# Interface mutations in an antibody Fv against a DUF493 protein

The binder covered a surface of β-strands and neighbouring loops, bearing both hydrophobic and charged side chains, on a DUF493 domain-containing protein from uncultured Victivallis sp. All structures and binding outcomes described here were computed, and none was measured.

Target sequence: MSEEPMKIRGEELKFPVDWEYRIIVDAAREENVRKEVEGCLRSHGISPTIHEGLHSGGGKYRTLKVPVTLLDRGMMDSLSADLAKIEGVKFLL

Starting Fv: VH: QVQLQQSGAELVKPGASVKISCKASGYNFERHFWNWVKQRPGKGLEWIGQILLAIDEINYNGKFKGKATLTADKSSSTAYMQFSSLTSEDSAVYFCARSDPFFLHGMAYWGQGTTLTVSS VL: DIQMTQTTSSLSASLGDRVSISCRASQDVHKSLNWYQQKPDGTVKLLIHYASILKSGVPSRFSGSGFGTDYSLTITNLEQEDIATYFCQQDRDDPQTFGAGTKLEIK

The two are predicted to dock like this:
Amino acid sequence: MSEEPMKIRGEELKFPVDWEYRIIVDAAREENVRKEVEGCLRSHGISPTIHEGLHSGGGKYRTLKVPVTLLDRGMMDSLSADLAKIEGVKFLL
Amino acid sequence: QVQLQQSGAELVKPGASVKISCKASGYNFERHFWNWVKQRPGKGLEWIGQILLAIDEINYNGKFKGKATLTADKSSSTAYMQFSSLTSEDSAVYFCARSDPFFLHGMAYWGQGTTLTVSS
Amino acid sequence: DIQMTQTTSSLSASLGDRVSISCRASQDVHKSLNWYQQKPDGTVKLLIHYASILKSGVPSRFSGSGFGTDYSLTITNLEQEDIATYFCQQDRDDPQTFGAGTKLEIK
Repeated sequence: MSEEPMKIRGEELKFPVDWEYRIIVDAAREENVRKEVEGCLRSHGISPTIHEGLHSGGGKYRTLKVPVTLLDRGMMDSLSADLAKIEGVKFLL
Repeated sequence: QVQLQQSGAELVKPGASVKISCKASGYNFERHFWNWVKQRPGKGLEWIGQILLAIDEINYNGKFKGKATLTADKSSSTAYMQFSSLTSEDSAVYFCARSDPFFLHGMAYWGQGTTLTVSS
Repeated sequence: DIQMTQTTSSLSASLGDRVSISCRASQDVHKSLNWYQQKPDGTVKLLIHYASILKSGVPSRFSGSGFGTDYSLTITNLEQEDIATYFCQQDRDDPQTFGAGTKLEIK
């Protein structure tokens, strides 16, 4: 069984950098996911600001827009992994 | 290296339908937004819509709802855009473009464009 | 829909010059603003994403700046290969929209 090759993420970023995550979530879980995202941000020393974006999938999904200052690659990798683990998050790149 | 290869130029009659393809190289075809963009001379660029197969998400510019249909096939790594009820207003160059692999900002990779001419 | 305005439709400059191309959004796009280059042969490539982040492989003489509704693309030490049309584009809200473009020519 072959595994997909590891991708090098963020190689074009020069840290520190202001960025905005776009987190596609189940609309039905939005309130809980929003709370978990806020907790995740606080655990990384970030004061949360979360904006709701456009609806997708005929109202099935919401997109949370999360501006952050990424201090280094370690922070980016750790925060991205933690956000992707949240139940109800359908997609985070 | 990601490369996007679009199907060739099309010459069609008004009222017809056409399907333009965009074949991608690389990995994770289903996990990227595939965008389509229209360019008419003097009219600039218009975003038609995008598709993300991993969650079956399709977003259309309202100007193209009912006109364009976006599909994609993971097994062939090919995105498709089908137009129906063509008029001379649909004559343009059409691009496919893929988003950045880590963040959903910007269309990082573009196909070569497909010229569509609608002529009676 | 968010309208993107590039008030300068064409721009003439000399090799070695510094040029700036402006882009204004009809509402705050929160730095969700990208810049593209379209060469005369029609090929398009991304230069700058998220207002100021340079795409990998793009020369460092390109830079982007701005926030809110006002953004700019700056090219320093202008080279012949920079002859192109430059488009700004917002991806804050659907439909994603482009400016009308600024054509750069070398005089």

Residues are numbered sequentially along each chain. Each mutant was made from and compared with the reference, the best design up to that point, and its mutations were discarded unless stated otherwise.

## 1. Light-chain I53Y/D91E

The predicted grip of the I53Y/D91E mutant loosened sharply. Light-chain Ile53 had rested against target Leu13, Val17 and Trp19, while light-chain Asp91 formed a salt bridge with target Arg22. Either larger side chain may have crowded its site, but the mutant could not be placed reliably.

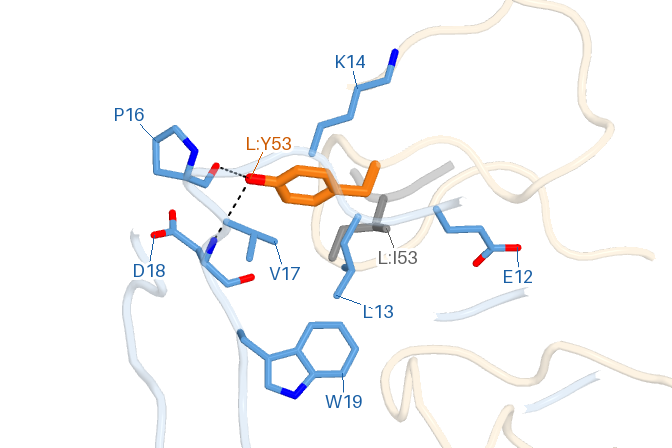
Light-chain I53Y, with the old side chain gray, the new one orange, and target residues including Leu13, Val17 and Trp19 blue. Only one of the repeated predictions is pictured each time, with dashes for its possible hydrogen bonds; the text follows the consensus of the predictions, so the two can differ.

## 2. Light-chain S32T

S32T greatly reduced modelled target engagement. Light-chain Ser32, in CDR-L1, had hydrogen-bonded to target Glu20 and Arg22. Threonine retains the hydroxyl, so its added methyl group may not have fitted, although no dependable structure was available to show this.

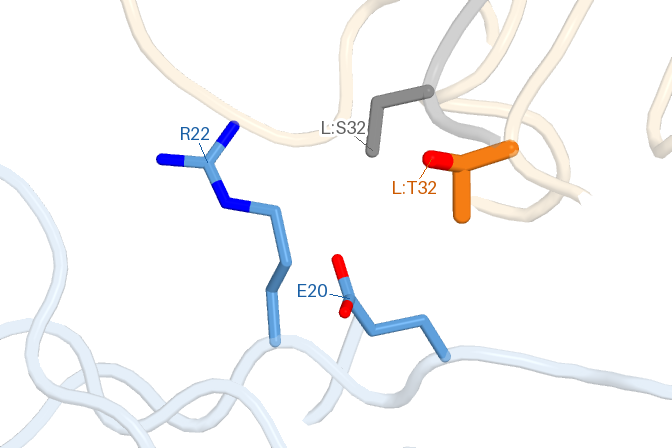
Light-chain S32T beside target Glu20 and Arg22.

## 3. Heavy-chain F102W/L104H/H105Y

Following F102W/L104H/H105Y in CDR-H3, predicted binding was far worse and its geometry uncertain. Heavy-chain Phe102 had lain along target Lys7, Ile8 and Arg9, and heavy-chain Leu104 against target Leu93. Heavy-chain His105 had hydrogen-bonded to target Arg22 and the Glu20 backbone. Added bulk or altered polarity could have disrupted these contacts.

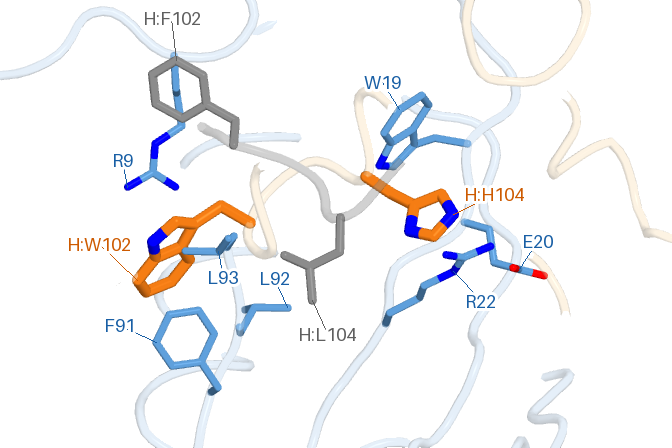
Heavy-chain F102W/L104H laid onto the earlier pose, near target Arg9, Trp19, Arg22 and Leu93.

## 4. Heavy-chain A54L/F102L, light-chain Y50R

Carrying A54L/F102L/Y50R, the Fv was predicted to bind much less readily. Heavy-chain Ala54 had touched target Phe91, heavy-chain Phe102 the target's N-terminal loop, and light-chain Tyr50 target Asp18, Trp19 and Glu20. Lost aromatic packing was a plausible cause, but no reliable complex emerged.

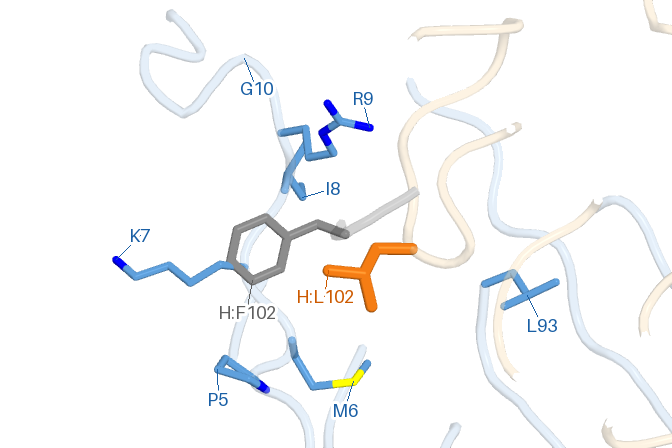
Heavy-chain F102L near target Lys7, Ile8 and Arg9.

## 5. Heavy-chain E57L/F103G

The E57L/F103G mutant was expected to bind more tightly and became the reference. Heavy-chain Leu57, in CDR-H2, gave up glutamate's hydrogen bond to target Ser56 but packed against both Ser56 and Tyr61, suggesting that a nonpolar group suited this aromatic neighbour. Heavy-chain residue 103 only grazed the target before and after, although glycine may have helped by freeing the backbone.

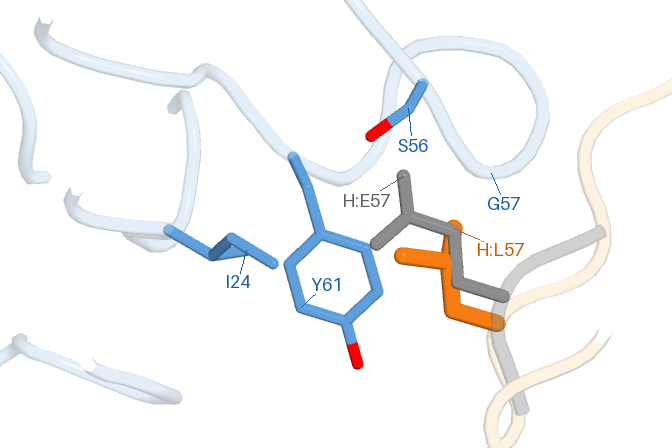
Heavy-chain E57L beside target Ser56 and Tyr61.

## 6. Heavy-chain Y27G/R31V, light-chain D94T

Against the reference, Y27G/R31V/D94T was computed to be far worse. Removing the ring of heavy-chain Tyr27 ended its packing with target Glu4 and Pro5, perhaps explaining why the binder shifted. Heavy-chain Val31 still met target Phe91, and light-chain residue 94 remained at the fringe of target Leu54.

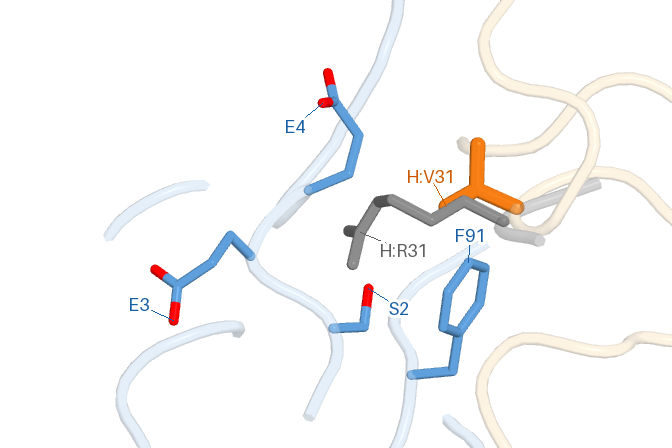
Heavy-chain R31V with target Glu4 and Phe91.

## 7. Light-chain K31D/R92Y

The modelled hold of K31D/R92Y weakened greatly. Salt bridges from light-chain Lys31 to target Asp18 and from light-chain Arg92 to target Glu20 disappeared, as did a hydrogen bond to target His51. Light-chain Tyr92 still contacted target Lys65. Introducing aspartate near the target's acidic residues may also have caused repulsion.

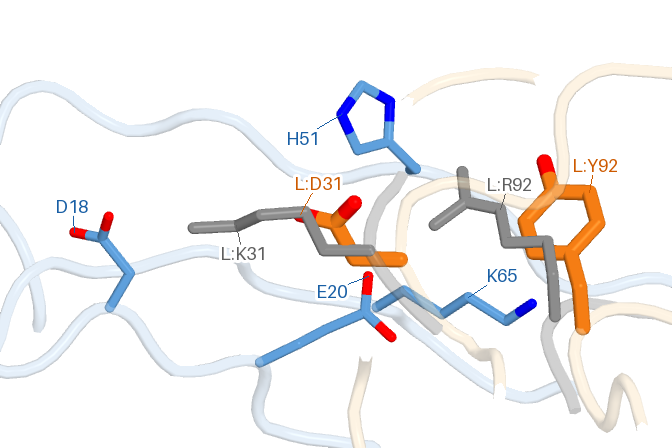
Light-chain K31D/R92Y with target Asp18, Glu20, His51 and Lys65.

## 8. Heavy-chain L104M, light-chain D91I

L104M/D91I reduced predicted engagement. Heavy-chain Met104 reached target Trp19, whereas leucine had no stable contact in this reference. Light-chain Ile91 exchanged the salt bridge with target Arg22 for packing and a backbone hydrogen bond, possibly leaving that charge in overly nonpolar surroundings.

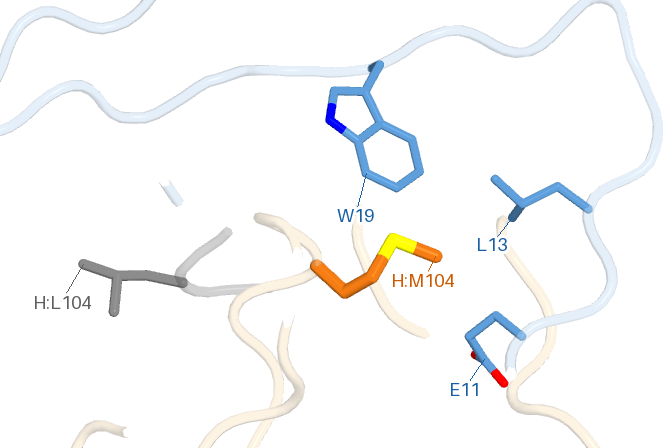
Heavy-chain L104M near target Glu11, Leu13 and Trp19, with the old binder laid onto the new pose.

## 9. Heavy-chain L57V, light-chain K31I/K55R

After L57V/K31I/K55R, computed binding was much poorer. The shorter heavy-chain Val57 kept target Tyr61 but lost Ser56. Light-chain Ile31 touched target Asp18 without pairing with its charge, and light-chain Arg55 merely brushed target Glu12. The binder shifted, gaining contacts elsewhere but losing some heavy-chain packing against target Ile24, Tyr61 and Phe91.

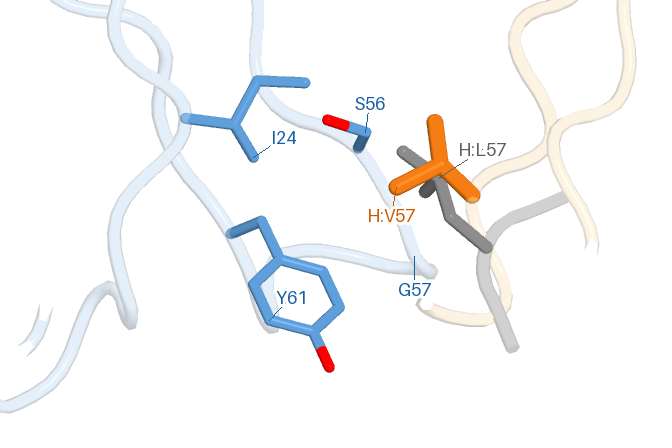
Heavy-chain L57V beside target Ser56 and Tyr61.

## 10. Heavy-chain Y27F, light-chain S32K

With Y27F/S32K, the Fv was predicted to bind far less readily, in no well-defined orientation. Heavy-chain Tyr27, beside target Glu4 and Pro5, lost only a hydroxyl. The likelier problem was light-chain Lys32, which put a long cation where serine had hydrogen-bonded to target Arg22.

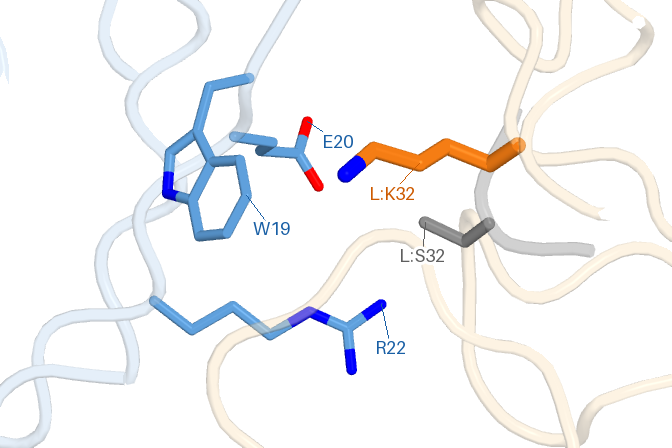
Light-chain S32K with target Trp19, Glu20 and Arg22.

## 11. Heavy-chain H32Y

Taken alone, H32Y was expected to bind about as tightly as the reference and was not retained. Neither side chain at this CDR-H1 position made lasting contact with the target.

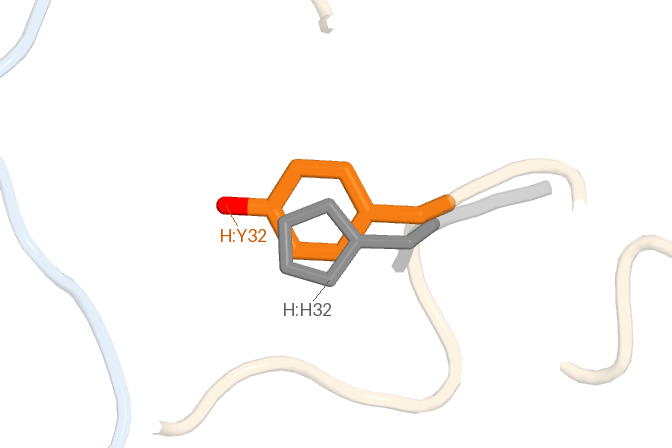
Heavy-chain H32Y, with no target residue close enough to draw.

## 12. Heavy-chain I55F, light-chain R92Q

Compared with the reference, I55F/R92Q fared far worse in prediction. Heavy-chain Phe55 lost isoleucine's contact with target Ile24 and its backbone hydrogen bond to Tyr61, while heavy-chain Leu52 left target Phe91, suggesting that the ring fitted poorly. Light-chain Gln92 kept only the backbone hydrogen bond to target Lys65.

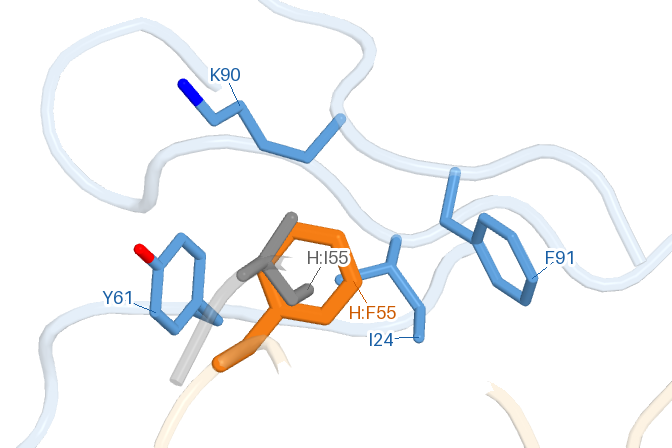
Heavy-chain I55F among target Ile24, Tyr61, Lys90 and Phe91.

## 13. Light-chain R92W

The predicted grip tightened with R92W, which was carried forward. Light-chain Arg92, in CDR-L3, had paired with target Glu20 but sat near the like charge of target Lys65. Tryptophan packed against target His51 and Lys65 and preserved the backbone hydrogen bond to Lys65. Broad packing and relief of repulsion apparently outweighed the lost salt bridge. CDR-H3 also gained contacts with target Met6 and Trp19.

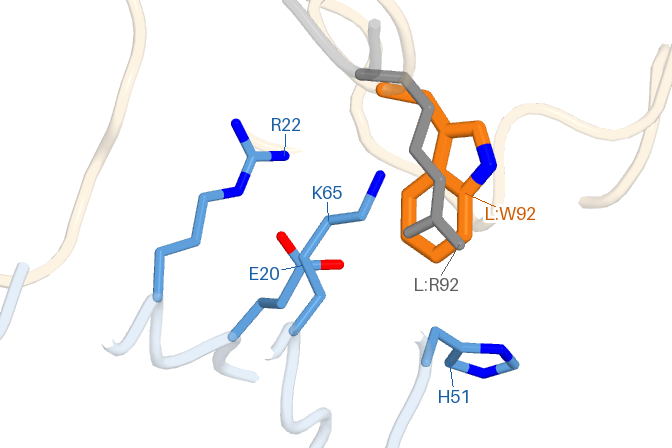
Light-chain R92W with target Glu20, His51 and Lys65.

## 14. Heavy-chain N28G/F33L, light-chain W92Y

N28G/F33L/W92Y lowered modelled engagement. Heavy-chain residue 28 remained out of steady contact, while heavy-chain Leu33 kept target Leu93 but lost Ile24. Light-chain Tyr92 lacked tryptophan's packing against target His51 and Lys65, and light-chain Asp93 lost its salt bridge to that lysine. The smaller side chains probably covered their sites less fully.

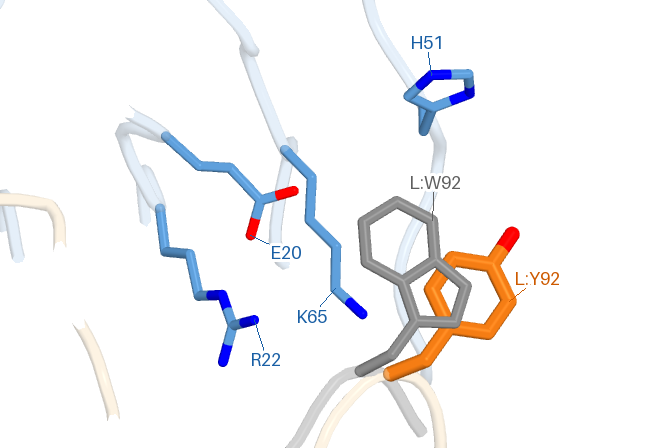
Light-chain W92Y near target His51 and Lys65.

## 15. Heavy-chain R31W/I58A, light-chain H30T

Following R31W/I58A/H30T, predicted binding fell steeply. Local contacts explained little: heavy-chain Trp31 still met target Phe91, and the other mutated positions were peripheral. Indirect losses may have mattered, including heavy-chain Ile55 packing against target Phe91 and the bridge from light-chain Asp93 to target Lys65.

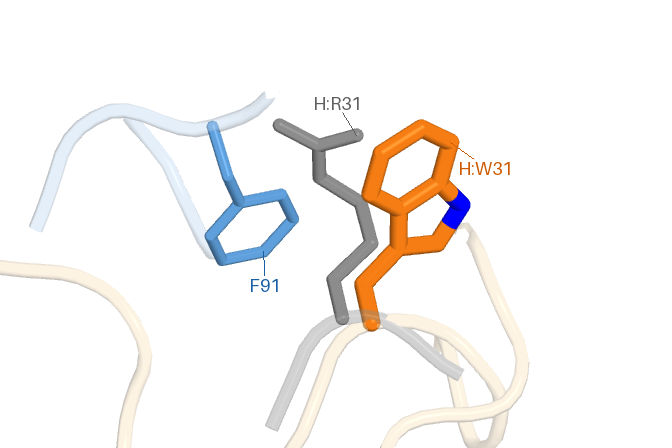
Heavy-chain R31W beside target Phe91.

## 16. Heavy-chain H32Y/D100N, light-chain D91N

Bearing H32Y/D100N/D91N, the Fv was predicted to bind more readily and became the reference. Light-chain Asn91 lost the salt bridge to target Arg22 but kept the backbone hydrogen bond and, unlike isoleucine, remained polar. Heavy-chain Tyr32 and Asn100 made little or no contact, while heavy-chain Phe102 gained target Pro5. These changes did not clearly explain the improvement.

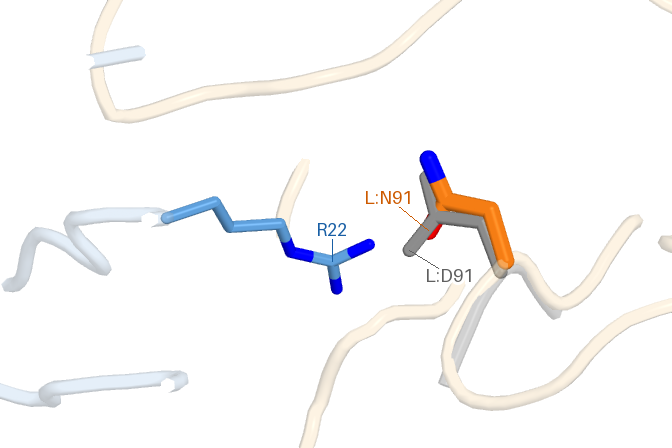
Light-chain D91N beside target Arg22.

## 17. Heavy-chain L52K

On its own, L52K was expected to make binding much weaker. Heavy-chain Leu52 had rested on target Phe91, whereas lysine found no stable partner. Heavy-chain Arg31 and Ala54 also lost that ring, and heavy-chain Phe33 lost target Ile24, suggesting that the charge disrupted the whole hydrophobic cluster.

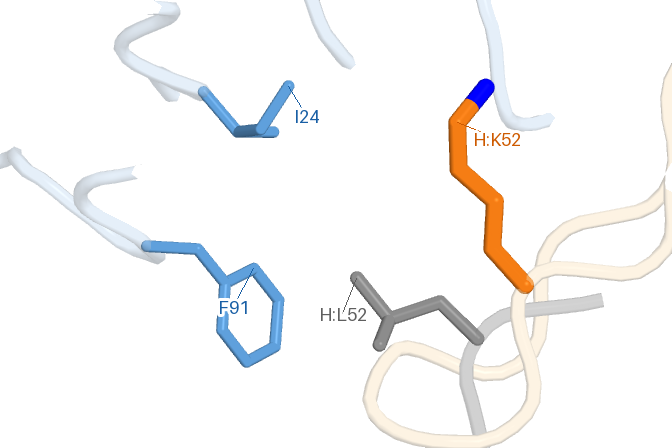
Heavy-chain L52K with target Ile24 and Phe91.

## 18. Heavy-chain Y32L/F102L/L104F

Relative to the reference, Y32L/F102L/L104F was computed to be far worse. Heavy-chain Leu32 grazed target Met6, heavy-chain Leu102 traded target Trp19 for Met6 and Lys7, and heavy-chain Phe104 stayed against target Trp19. The main-chain hydrogen bond between heavy-chain Gly103 and target Glu20 disappeared, possibly because CDR-H3 was distorted.

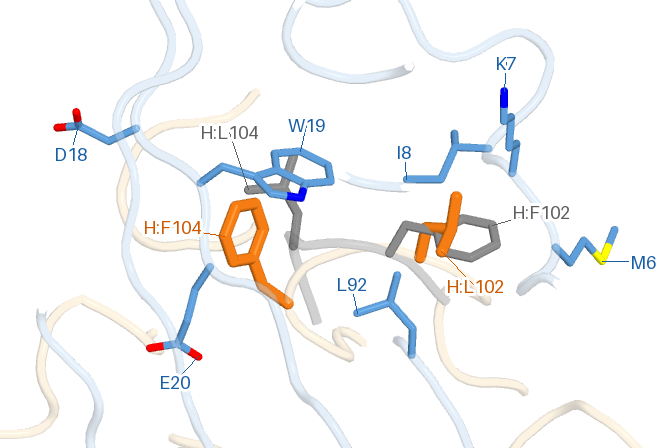
Heavy-chain F102L/L104F near target Met6, Ile8, Trp19 and Glu20.

## Final design and target preferences

Mutant 16 was the best design, combining heavy-chain H32Y/E57L/D100N/F103G with light-chain D91N/R92W. It was predicted to bind far better than the starting Fv, through a confidently modelled interface.

Final Fv: VH: QVQLQQSGAELVKPGASVKISCKASGYNFERYFWNWVKQRPGKGLEWIGQILLAIDLINYNGKFKGKATLTADKSSSTAYMQFSSLTSEDSAVYFCARSNPFGLHGMAYWGQGTTLTVSS VL: DIQMTQTTSSLSASLGDRVSISCRASQDVHKSLNWYQQKPDGTVKLLIHYASILKSGVPSRFSGSGFGTDYSLTITNLEQEDIATYFCQQNWDDPQTFGAGTKLEIK

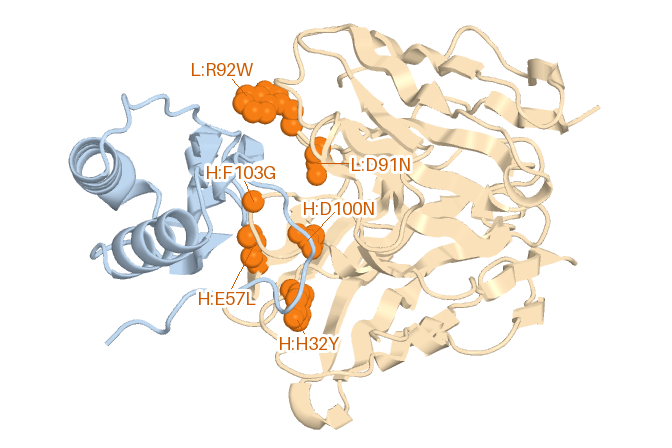
The final complex, with the target pale blue, the binder pale orange and side chains differing from the start as orange spheres.

Over target Ile24, Tyr61, Phe91 and Leu93, the predictions favored closely fitting nonpolar residues: heavy-chain Phe33, Leu52, Ala54, Ile55 and Leu57. Around target Trp19 and Glu20, they favored aromatic heavy-chain Phe102 and light-chain Tyr50, with hydrogen bonds from heavy-chain Gly103 and His105. In the light chain, the preferred partners were cationic Lys31 for target Asp18, small polar Ser32 and Asn91 for target Arg22, and broad Trp92 with acidic Asp93 for target Lys65.

Single mutations argued most directly against enlarging light-chain Ser32 or placing a positive charge at heavy-chain position 52. Reversing the charge of light-chain Lys31, enlarging heavy-chain Ile55 and replacing heavy-chain Phe102 were also disfavored, although only in combination with other mutations.